Editing a nanobody against an HPt domain-containing protein

The target is an HPt domain-containing protein from Eubacteriales, possibly a single domain of the full protein.

Target sequence: MITMEALNTFGAKTEEGLARCLGEESFYLTLVDSAITDEQIKVLIGQIKEGNLEAAFETSHALKGIYANLSLTPLYDTVYKLTEHLRAKEQMDYTPLTDTLLSNMQELMKLAGK

Starting nanobody: EVQLVESGGGLVQAGGSLRLSCVASGITISNNIMAWYRQPPGNERDWVATILRGDPFYADSVKGRFTVSRDNAKNTLYLQMNSLEPEDTATYYCWDLDNQIWGQGTLVTVSS

Folding the sequences together gives this model.
């Protein structure tokens, strides 16, 4: 189970995320722990590689919502940019953004002992 | 207009089952963190269940008896309540964490 200390080290705005979870720390940490996975990030990367920007938008938009609500700021900042580019269906090199997103999540996975 | 509307409450005997529905309008809930809360008569509102990306989470008091689920095509959140006990008597509320919106509630009364 991820800790508040590890989240703060990662750069999450835990006070904000806790407030969204009605101040209940164990509830907040349970939701955050379930969100610490690179599975959907890898799906997103695959969708972009296939050129399926419609599906990639839907995947990135869903991730953005989760990261925003849990105040996982480093992930949110990156996926926000991805989502806006994908909303516009831009033909560009997404690799700098997807590498950053995946790397940040893998850092968080290490902090969570995953 | 954004709304969550619960239904499916009623009077049921102990040991019985009910399924609650929460229909959303004006928003799409398919990617939202959604929860059920309940307020027993004269008491504070208590957490019951939450769903995140299809992963359910339950309060200890309802684990194994209640199931939260979502039908994205109908924009509806469900709470299947089995093995109901008099202590489950409460007004049940649907809550959308993303939008910070509560429904109006549906009353469940479990008679002994």
């Amino acid at each position: 189970m991820i800790t508040m200390e590890a989240l703060n080290t990662f750069g999450a705005k835990t006070e904000e995320g806790l407030a969204r979870c009605l101040g209940e720390e164990s509830f907040y940490l349970t939701l955050v722990d379930s969100a610490i996975t690179d599975e959907q990030i890898k799906v997103l990367i695959g969708q972009i590689k296939e050129g399926n920007l419609e599906a990639a938008f839907e995947t990135s938009h869903a991730l953005k919502g989760i990261y925003a609500n849990l105040s996982l700021t480093p992930l949110y900042d990156t996926v926000y940019k991805l989502t806006e580019h994908l909303r516009a269906k831009e033909q560009m090199d997404y690799t700098p953004l997807t590498d950053t997103l995946l790397s940040n999540m893998q850092e968080l996975m290490k902090l969570a002992g995953k | 207009e954004v709304q969550l509307v619960e239904s499916g409450g009623g009077l049921v005997q102990a040991g019985g089952s009910l399924r609650l529905s929460c229909v959303a309008s004006g928003i799409t809930i398919s990617n939202n963190i959604m929860a059920w809360y309940r307020q027993p008569p004269g008491n504070e509102r208590d957490w019951v269940a939450t769903i995140l990306r299809g992963d359910p989470f339950y309060a200890d008091s309802v684990k194994g008896r209640f199931t939260v689920s979502r039908d994205n095509a109908k924009n509806t959140l469900y709470l299947q309540m089995n093995s109901l006990e008099p202590e489950d008597t409460a007004t049940y509320y649907c809550w959308d964490l993303d939008n910070q919106i509560w429904g109006q509630g549906t009353l469940v009364t479990v008679s002994s």

The site is mostly helical. On the target, Leu22, Phe27, Leu31 and Ile66 offer hydrophobic surface, with polar Thr30, Ser34 and Asn69 nearby. Numbering is sequential along each chain rather than by an antibody scheme. All structures and binding changes here are computed, not measured in the lab. Each mutant is made from, and compared with, the best binder so far, called the template.

1. Suppose Phe57Val + Trp95Met were present. Would the nanobody be a poorer binder? Yes, it is predicted to be. Phe57 in CDR2 covers the target's Thr30, Leu31 and Ser34, while Trp95 in CDR3 meets its Leu22. Removing both rings may cost too much hydrophobic surface, but the mutant has no reliable pose to inspect.

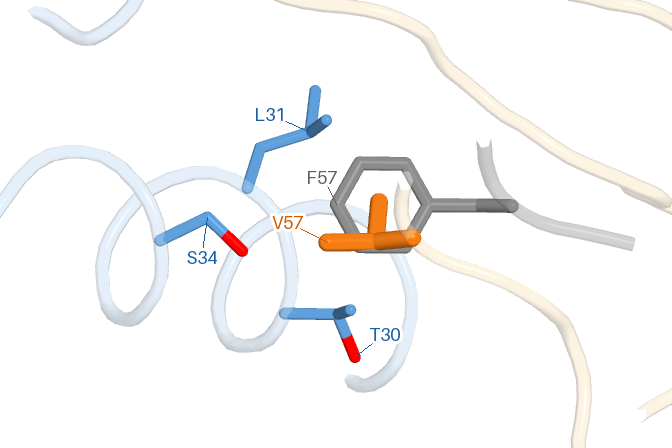
Phe57Val beside Thr30, Leu31 and Ser34, with the old side chain gray, the new one orange and target residues blue. Only one of the repeated predictions is pictured each time, with dashes for its possible hydrogen bonds; the description keeps to bonds found in a majority of the models.

2. Is Leu97Ile an upgrade or a downgrade? A predicted downgrade. Leu97 in CDR3 rests against the target's Asn69, and the mutant's placement is uncertain. Isoleucine is the same size but branches nearer the backbone, so shape probably matters here.

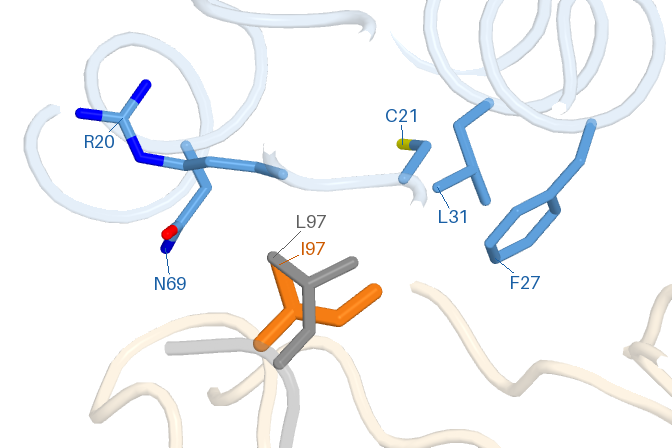
Leu97Ile near the target's Arg20, Phe27 and Asn69.

3. How does Met34Ile alter the interaction? It is predicted to enhance it, and this becomes the template. Neither side chain at this CDR1 position keeps contact with the target. However, framework Tyr37 gains a hydrogen bond to the target's Cys21 backbone and contacts with its Glu24 and Phe27, suggesting an indirect effect on how the nanobody sits.

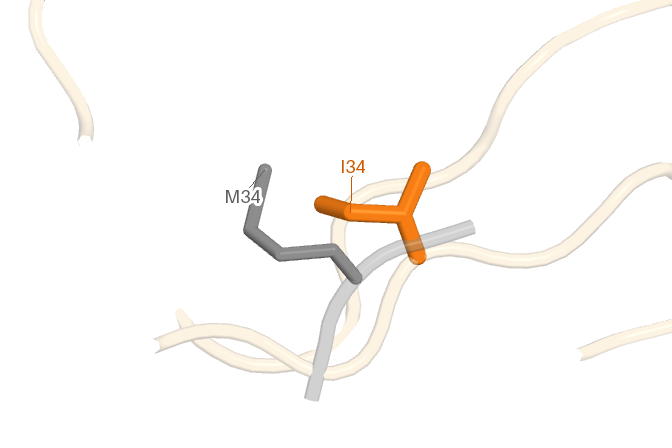
Met34Ile, with no target residue close enough to draw.

4. Would dropping Ser30Ala from the panel mean missing a better binder? No, predicted binding is about the same, and the template stays. This CDR1 position has no lasting target contact with or without its hydroxyl.

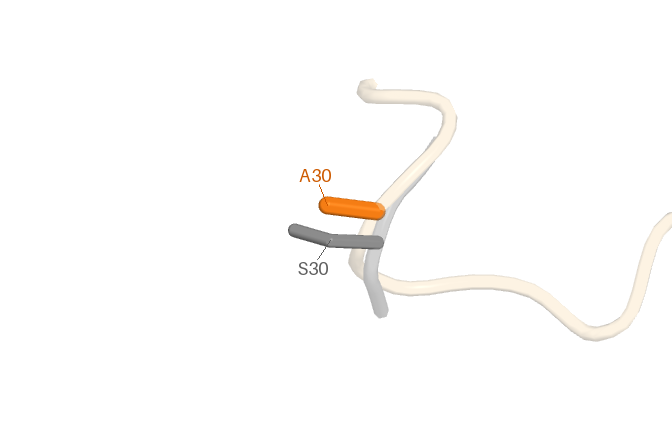
Ser30Ala, with no target residue in range.

5. With Leu52Pro + Phe57Met, would binding be poorer? Yes, in the prediction. In CDR2, proline still touches the target's Leu31, and methionine its Thr30 and Ser34. Elsewhere, the binder's Trp95 gains the target's Phe27, while Leu97 loses its Arg20. Proline may strain the loop, but the contacts give no clear explanation.

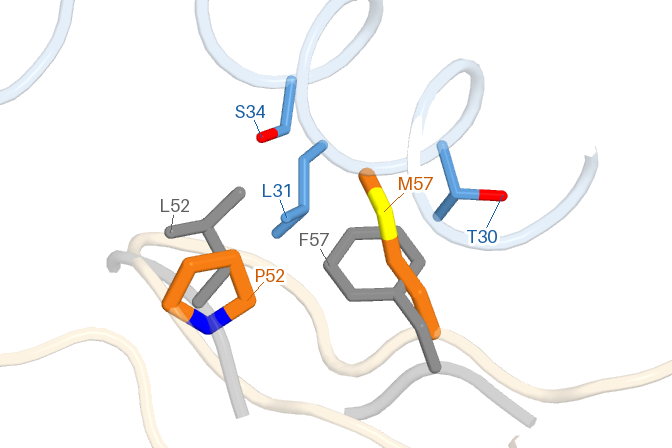
Leu52Pro + Phe57Met by the target's Thr30, Leu31 and Ser34.

6. Is Asp98Ile + Gln100Asp a step up or down? Down, as modelled. In CDR3, Asp98 hydrogen-bonds to the target's Asn69, and Gln100 to its Arg20 backbone. Isoleucine has no polar side chain, and aspartate cannot donate to a backbone carbonyl. Without a dependable pose, neither edit can be singled out.

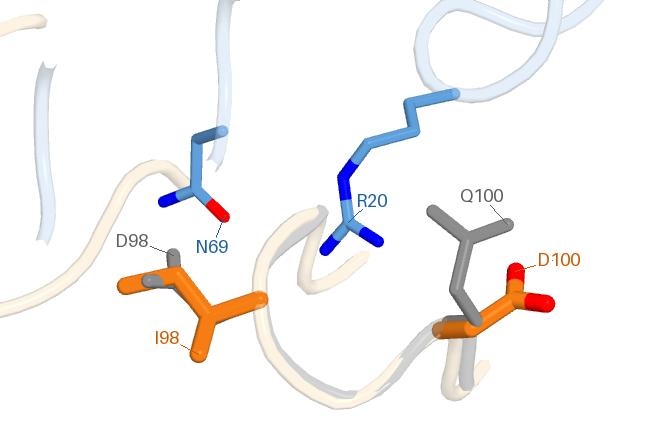
Asp98Ile + Gln100Asp overlaid on the template's pose, near the target's Arg20 and Asn69.

7. What does Arg53Met + Phe57Trp do to the interaction? It diminishes predicted binding. Arg53 in CDR2 hydrogen-bonds to the target's Ser34 backbone, whereas methionine only lies against its Ala35 and Ile66. Tryptophan reaches the same target residues as phenylalanine, Thr30 and Ser34. The lost bond is a plausible cause.

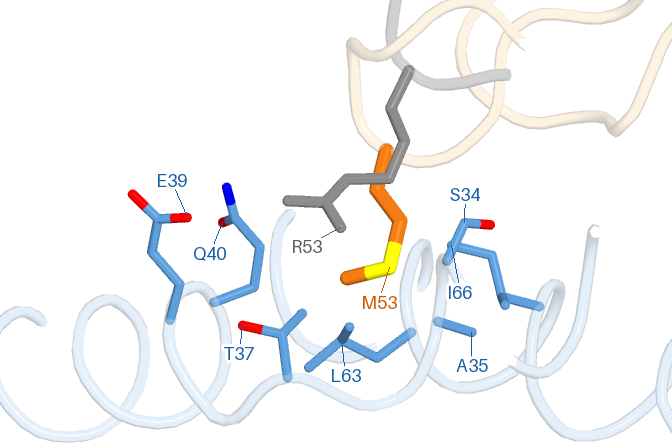
Arg53Met near the target's Ser34, Ala35 and Ile66.

8. Would skipping Leu52Tyr + Trp95Met overlook a better binder? No, predicted binding falls sharply. The edits put a bulky ring where leucine meets the target's Leu31 and remove the ring beside its Leu22. No trustworthy pose emerges, so crowding and lost packing both remain conjectures.

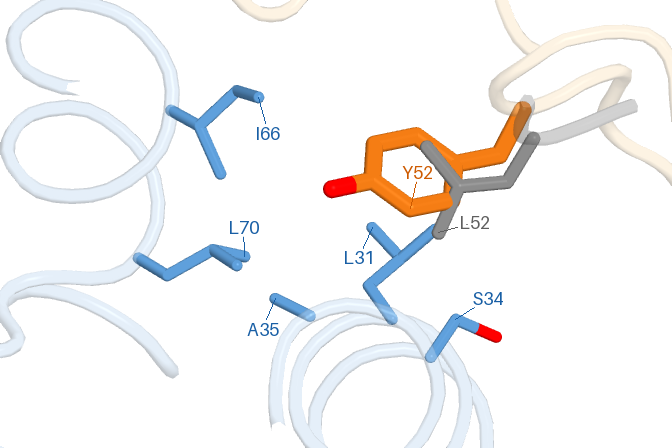
Leu52Tyr near the target's Leu31, Ser34, Ala35 and Ile66.

9. Suppose the binder carried Leu52His + Asp98Tyr. Would it be poorer? Yes, it is expected to be. Histidine keeps the target's Leu31 and adds a hydrogen bond to its Ser34, but tyrosine merely leans on its Asn69, losing aspartate's bond. The binder's Leu97 also trades the target's Phe27 for Cys21. A new hydrogen bond does not guarantee a net gain.

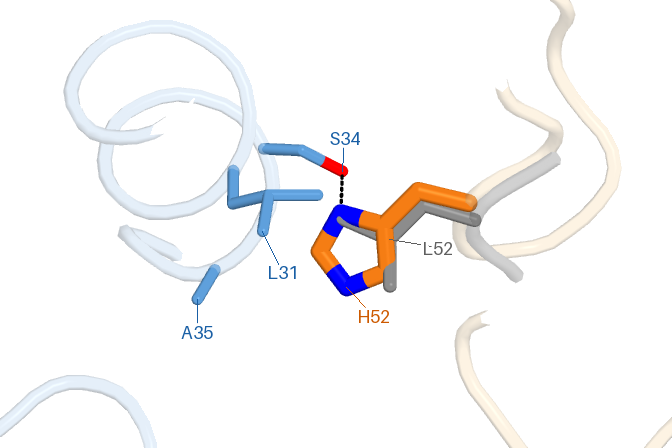
Leu52His beside the target's Leu31, Ser34 and Ala35.

10. Is Asn31Asp an upgrade or a downgrade? Neither; the prediction is a sideways move, and the template stays. This CDR1 position makes no consistent target contact either way, so the new charge apparently finds no partner.

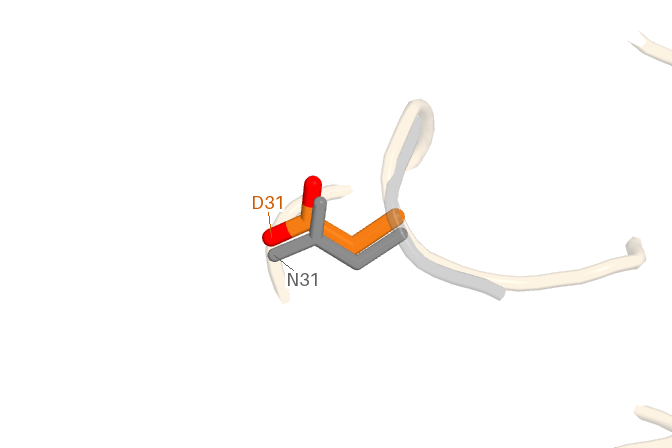
Asn31Asp, with no target residue near enough to show.

11. How does Phe57Leu + Asp98Ala change the interaction? Predicted binding is greatly enhanced, giving a new template. Leucine adds the target's Leu31 to the Thr30 and Ser34 contacts. Alanine hydrogen-bonds to its Asn69 through the backbone, so the acidic side chain is dispensable. The binder's Ile33 gains the target's Asn69 as Leu97 loses it, Leu52 gains its Ala35, and the Trp47 backbone bonds to its Glu24, replacing packing by Tyr37 and Trp47. Smaller side chains may allow closer seating, though the credit cannot be divided.

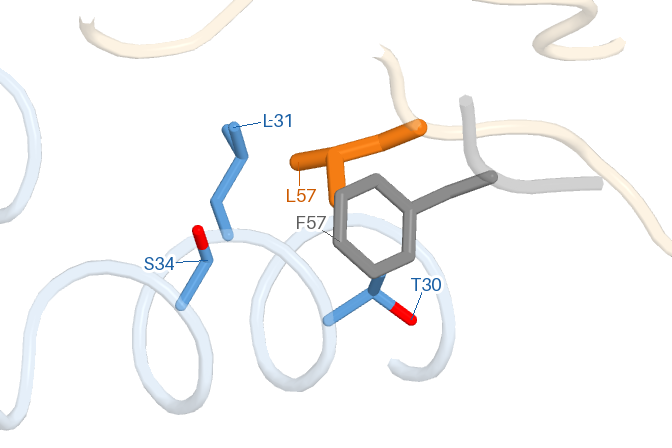
Phe57Leu against the target's Thr30, Leu31 and Ser34.

12. Would omitting Leu52Phe + Arg53Ser forfeit a better binder? No, predicted binding declines steeply. Phenylalanine keeps leucine's contacts and adds the target's Leu70, but serine only grazes its Ile66, which arginine covered. The binder's Ile33 loses the target's Leu31, and the Trp47 bond disappears. Extra reach at 52 need not mean a better fit.

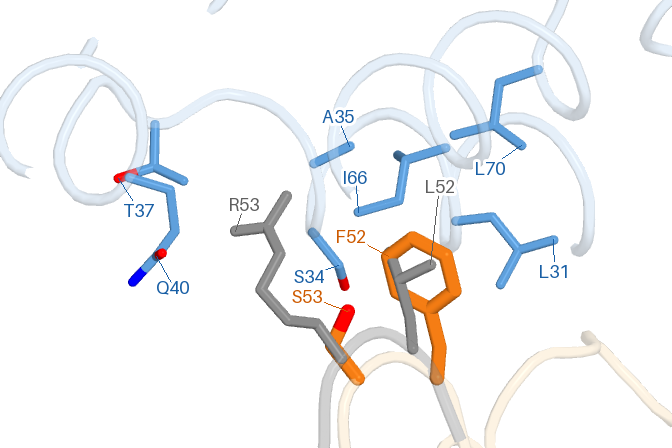
Leu52Phe + Arg53Ser near the target's Leu31, Ile66 and Leu70.

13. Would Gly54Asn + Asn99Asp make a poorer binder? No, a better one by prediction, and it becomes the template. Neither position, in CDR2 and CDR3 respectively, holds a target contact before or after. The binder's Asp55 gains a hydrogen bond to the target's Ser34, perhaps because its loop shifts, though either edit could be responsible.

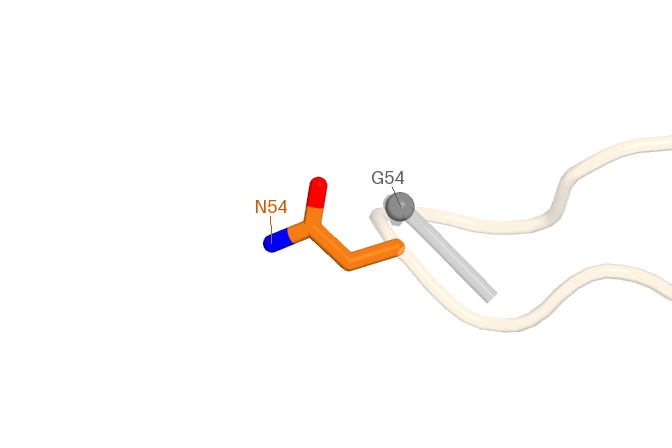
Gly54Asn, with no target residue within drawing distance.

14. Is Leu57Tyr + Ala98Leu a gain or a loss? A large predicted loss. Tyrosine hydrogen-bonds to the target's Ser34 but leaves its Leu31, and the Asp55 bond vanishes. Leucine at 98 touches the target's Ala68 and Asn69 without alanine's backbone bond. The binder's Ile33 gains a bond to that asparagine, but Leu97 loses the target's Phe27. The added bulk probably unsettles the fit.

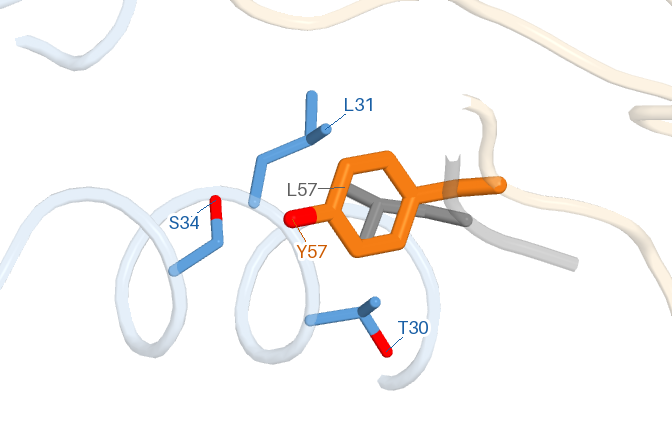
Leu57Tyr beside the target's Thr30, Leu31 and Ser34.

15. How does Leu52Ala + Leu97Ile affect the interaction? It is strongly diminished in the model. Leu52 spans the target's Leu31, Ser34, Ala35 and Ile66, whereas alanine just brushes the first two. Isoleucine keeps the target's Arg20 but loses its Phe27, and the binder's Trp47 and Asp55 bonds go. Both edits appear to thin the hydrophobic packing.

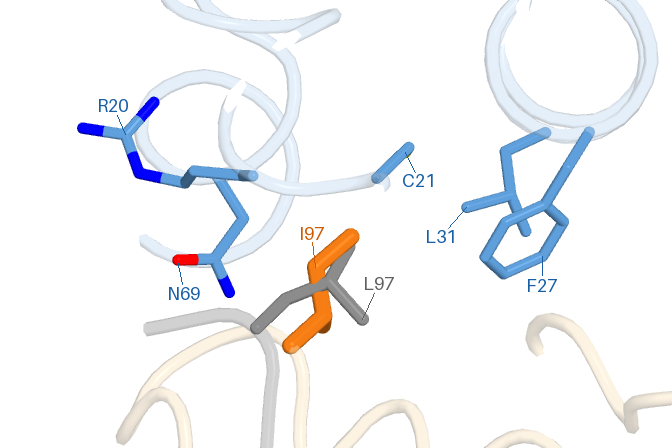
Leu97Ile by the target's Arg20, Cys21 and Phe27.

16. Would leaving out Trp95Met + Ala98Leu mean missing a better binder? No, predicted binding declines. Tryptophan hydrogen-bonds to the target's Arg20 backbone and covers its Leu22; methionine does neither. Leucine keeps the backbone bond to the target's Asn69, and the binder's Gln100 bonds to the Arg20 backbone, but Tyr37 loses its bond. The gains seemingly cannot replace tryptophan's double role.

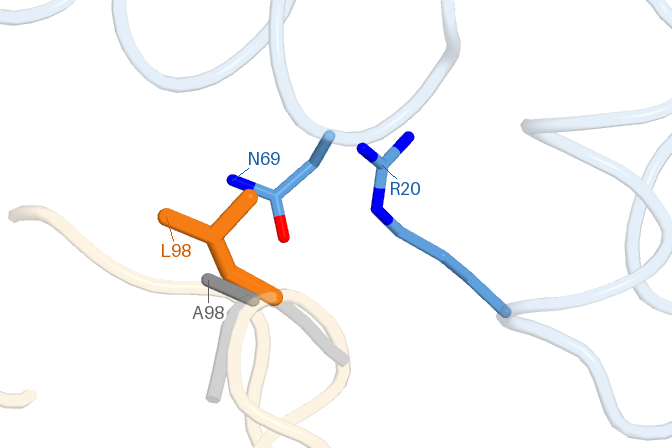
Ala98Leu near the target's Arg20 and Asn69.

17. Suppose Arg53Gly were present. Would binding be poorer? Yes, as computed. Glycine loses the bond to the target's Ser34 backbone and scarcely reaches its Ile66. The binder's Tyr37 and Trp47 bonds also disappear. This single edit suggests that arginine's long chain and polar tip help steady the wider interface.

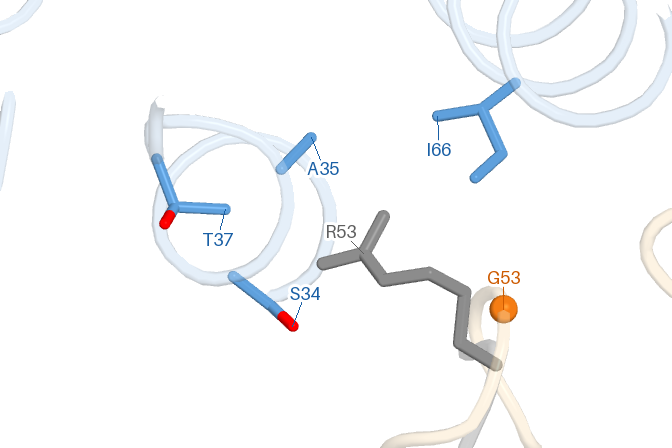
Arg53Gly near the target's Ser34, Ala35 and Ile66.

18. Is Leu97Phe + Ala98Ile an upgrade or a downgrade? A large predicted downgrade. Phenylalanine reaches the target's Cys21, Asn69 and Leu70 but leaves its Phe27, while isoleucine loses the backbone bond to its Asn69. The binder's Ile33 and Ala35 lose contacts too, suggesting that a bulkier CDR3 displaces its neighbors.

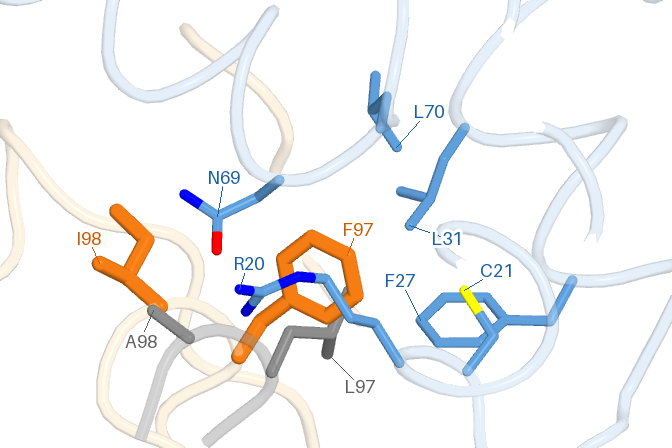
Leu97Phe + Ala98Ile near the target's Arg20, Phe27, Asn69 and Leu70.

The best design is mutant 13, carrying Met34Ile + Gly54Asn + Phe57Leu + Asp98Ala + Asn99Asp. It is predicted to bind far better than the starting nanobody, with a confidently modelled interface.

Final sequence: EVQLVESGGGLVQAGGSLRLSCVASGITISNNIIAWYRQPPGNERDWVATILRNDPLYADSVKGRFTVSRDNAKNTLYLQMNSLEPEDTATYYCWDLADQIWGQGTLVTVSS

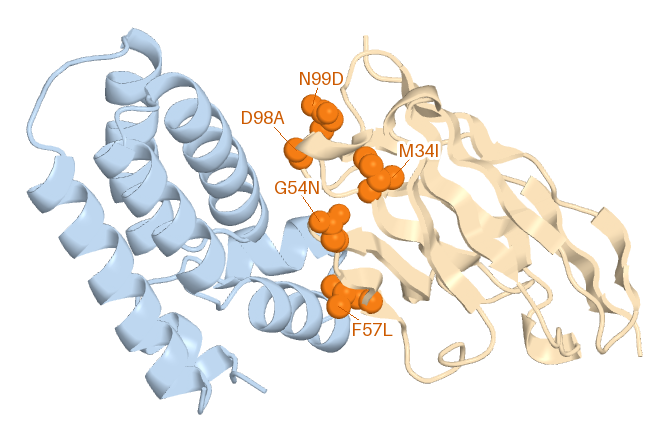
The final complex, with the target pale blue, the binder pale orange and side chains that differ from the start as orange spheres.

The predictions favor well-fitted hydrophobic cover for the target's Leu22, Phe27, Leu31 and Ile66. On the binder, that means leucine at 52, 57 and 97, supported by Ile33 and framework Tyr37 and Trp47. They also favor Arg53 and Trp95, which each combine packing with a hydrogen bond to the target's backbone. Small Ala98 bonds to the target's Asn69 through its own backbone, and Asp55 bonds to the target's Ser34. Off the interface, Ile34 and the Asn54 and Asp99 pair are favored, while the edits at 30 and 31 make little difference.

The predictions discourage rings at binder positions 52, 57 and 97, bulk at 98, isoleucine at 97, and shortening Leu52, Arg53 or Trp95. Most of these warnings rest on paired edits; only Leu97Ile and Arg53Gly are tested alone.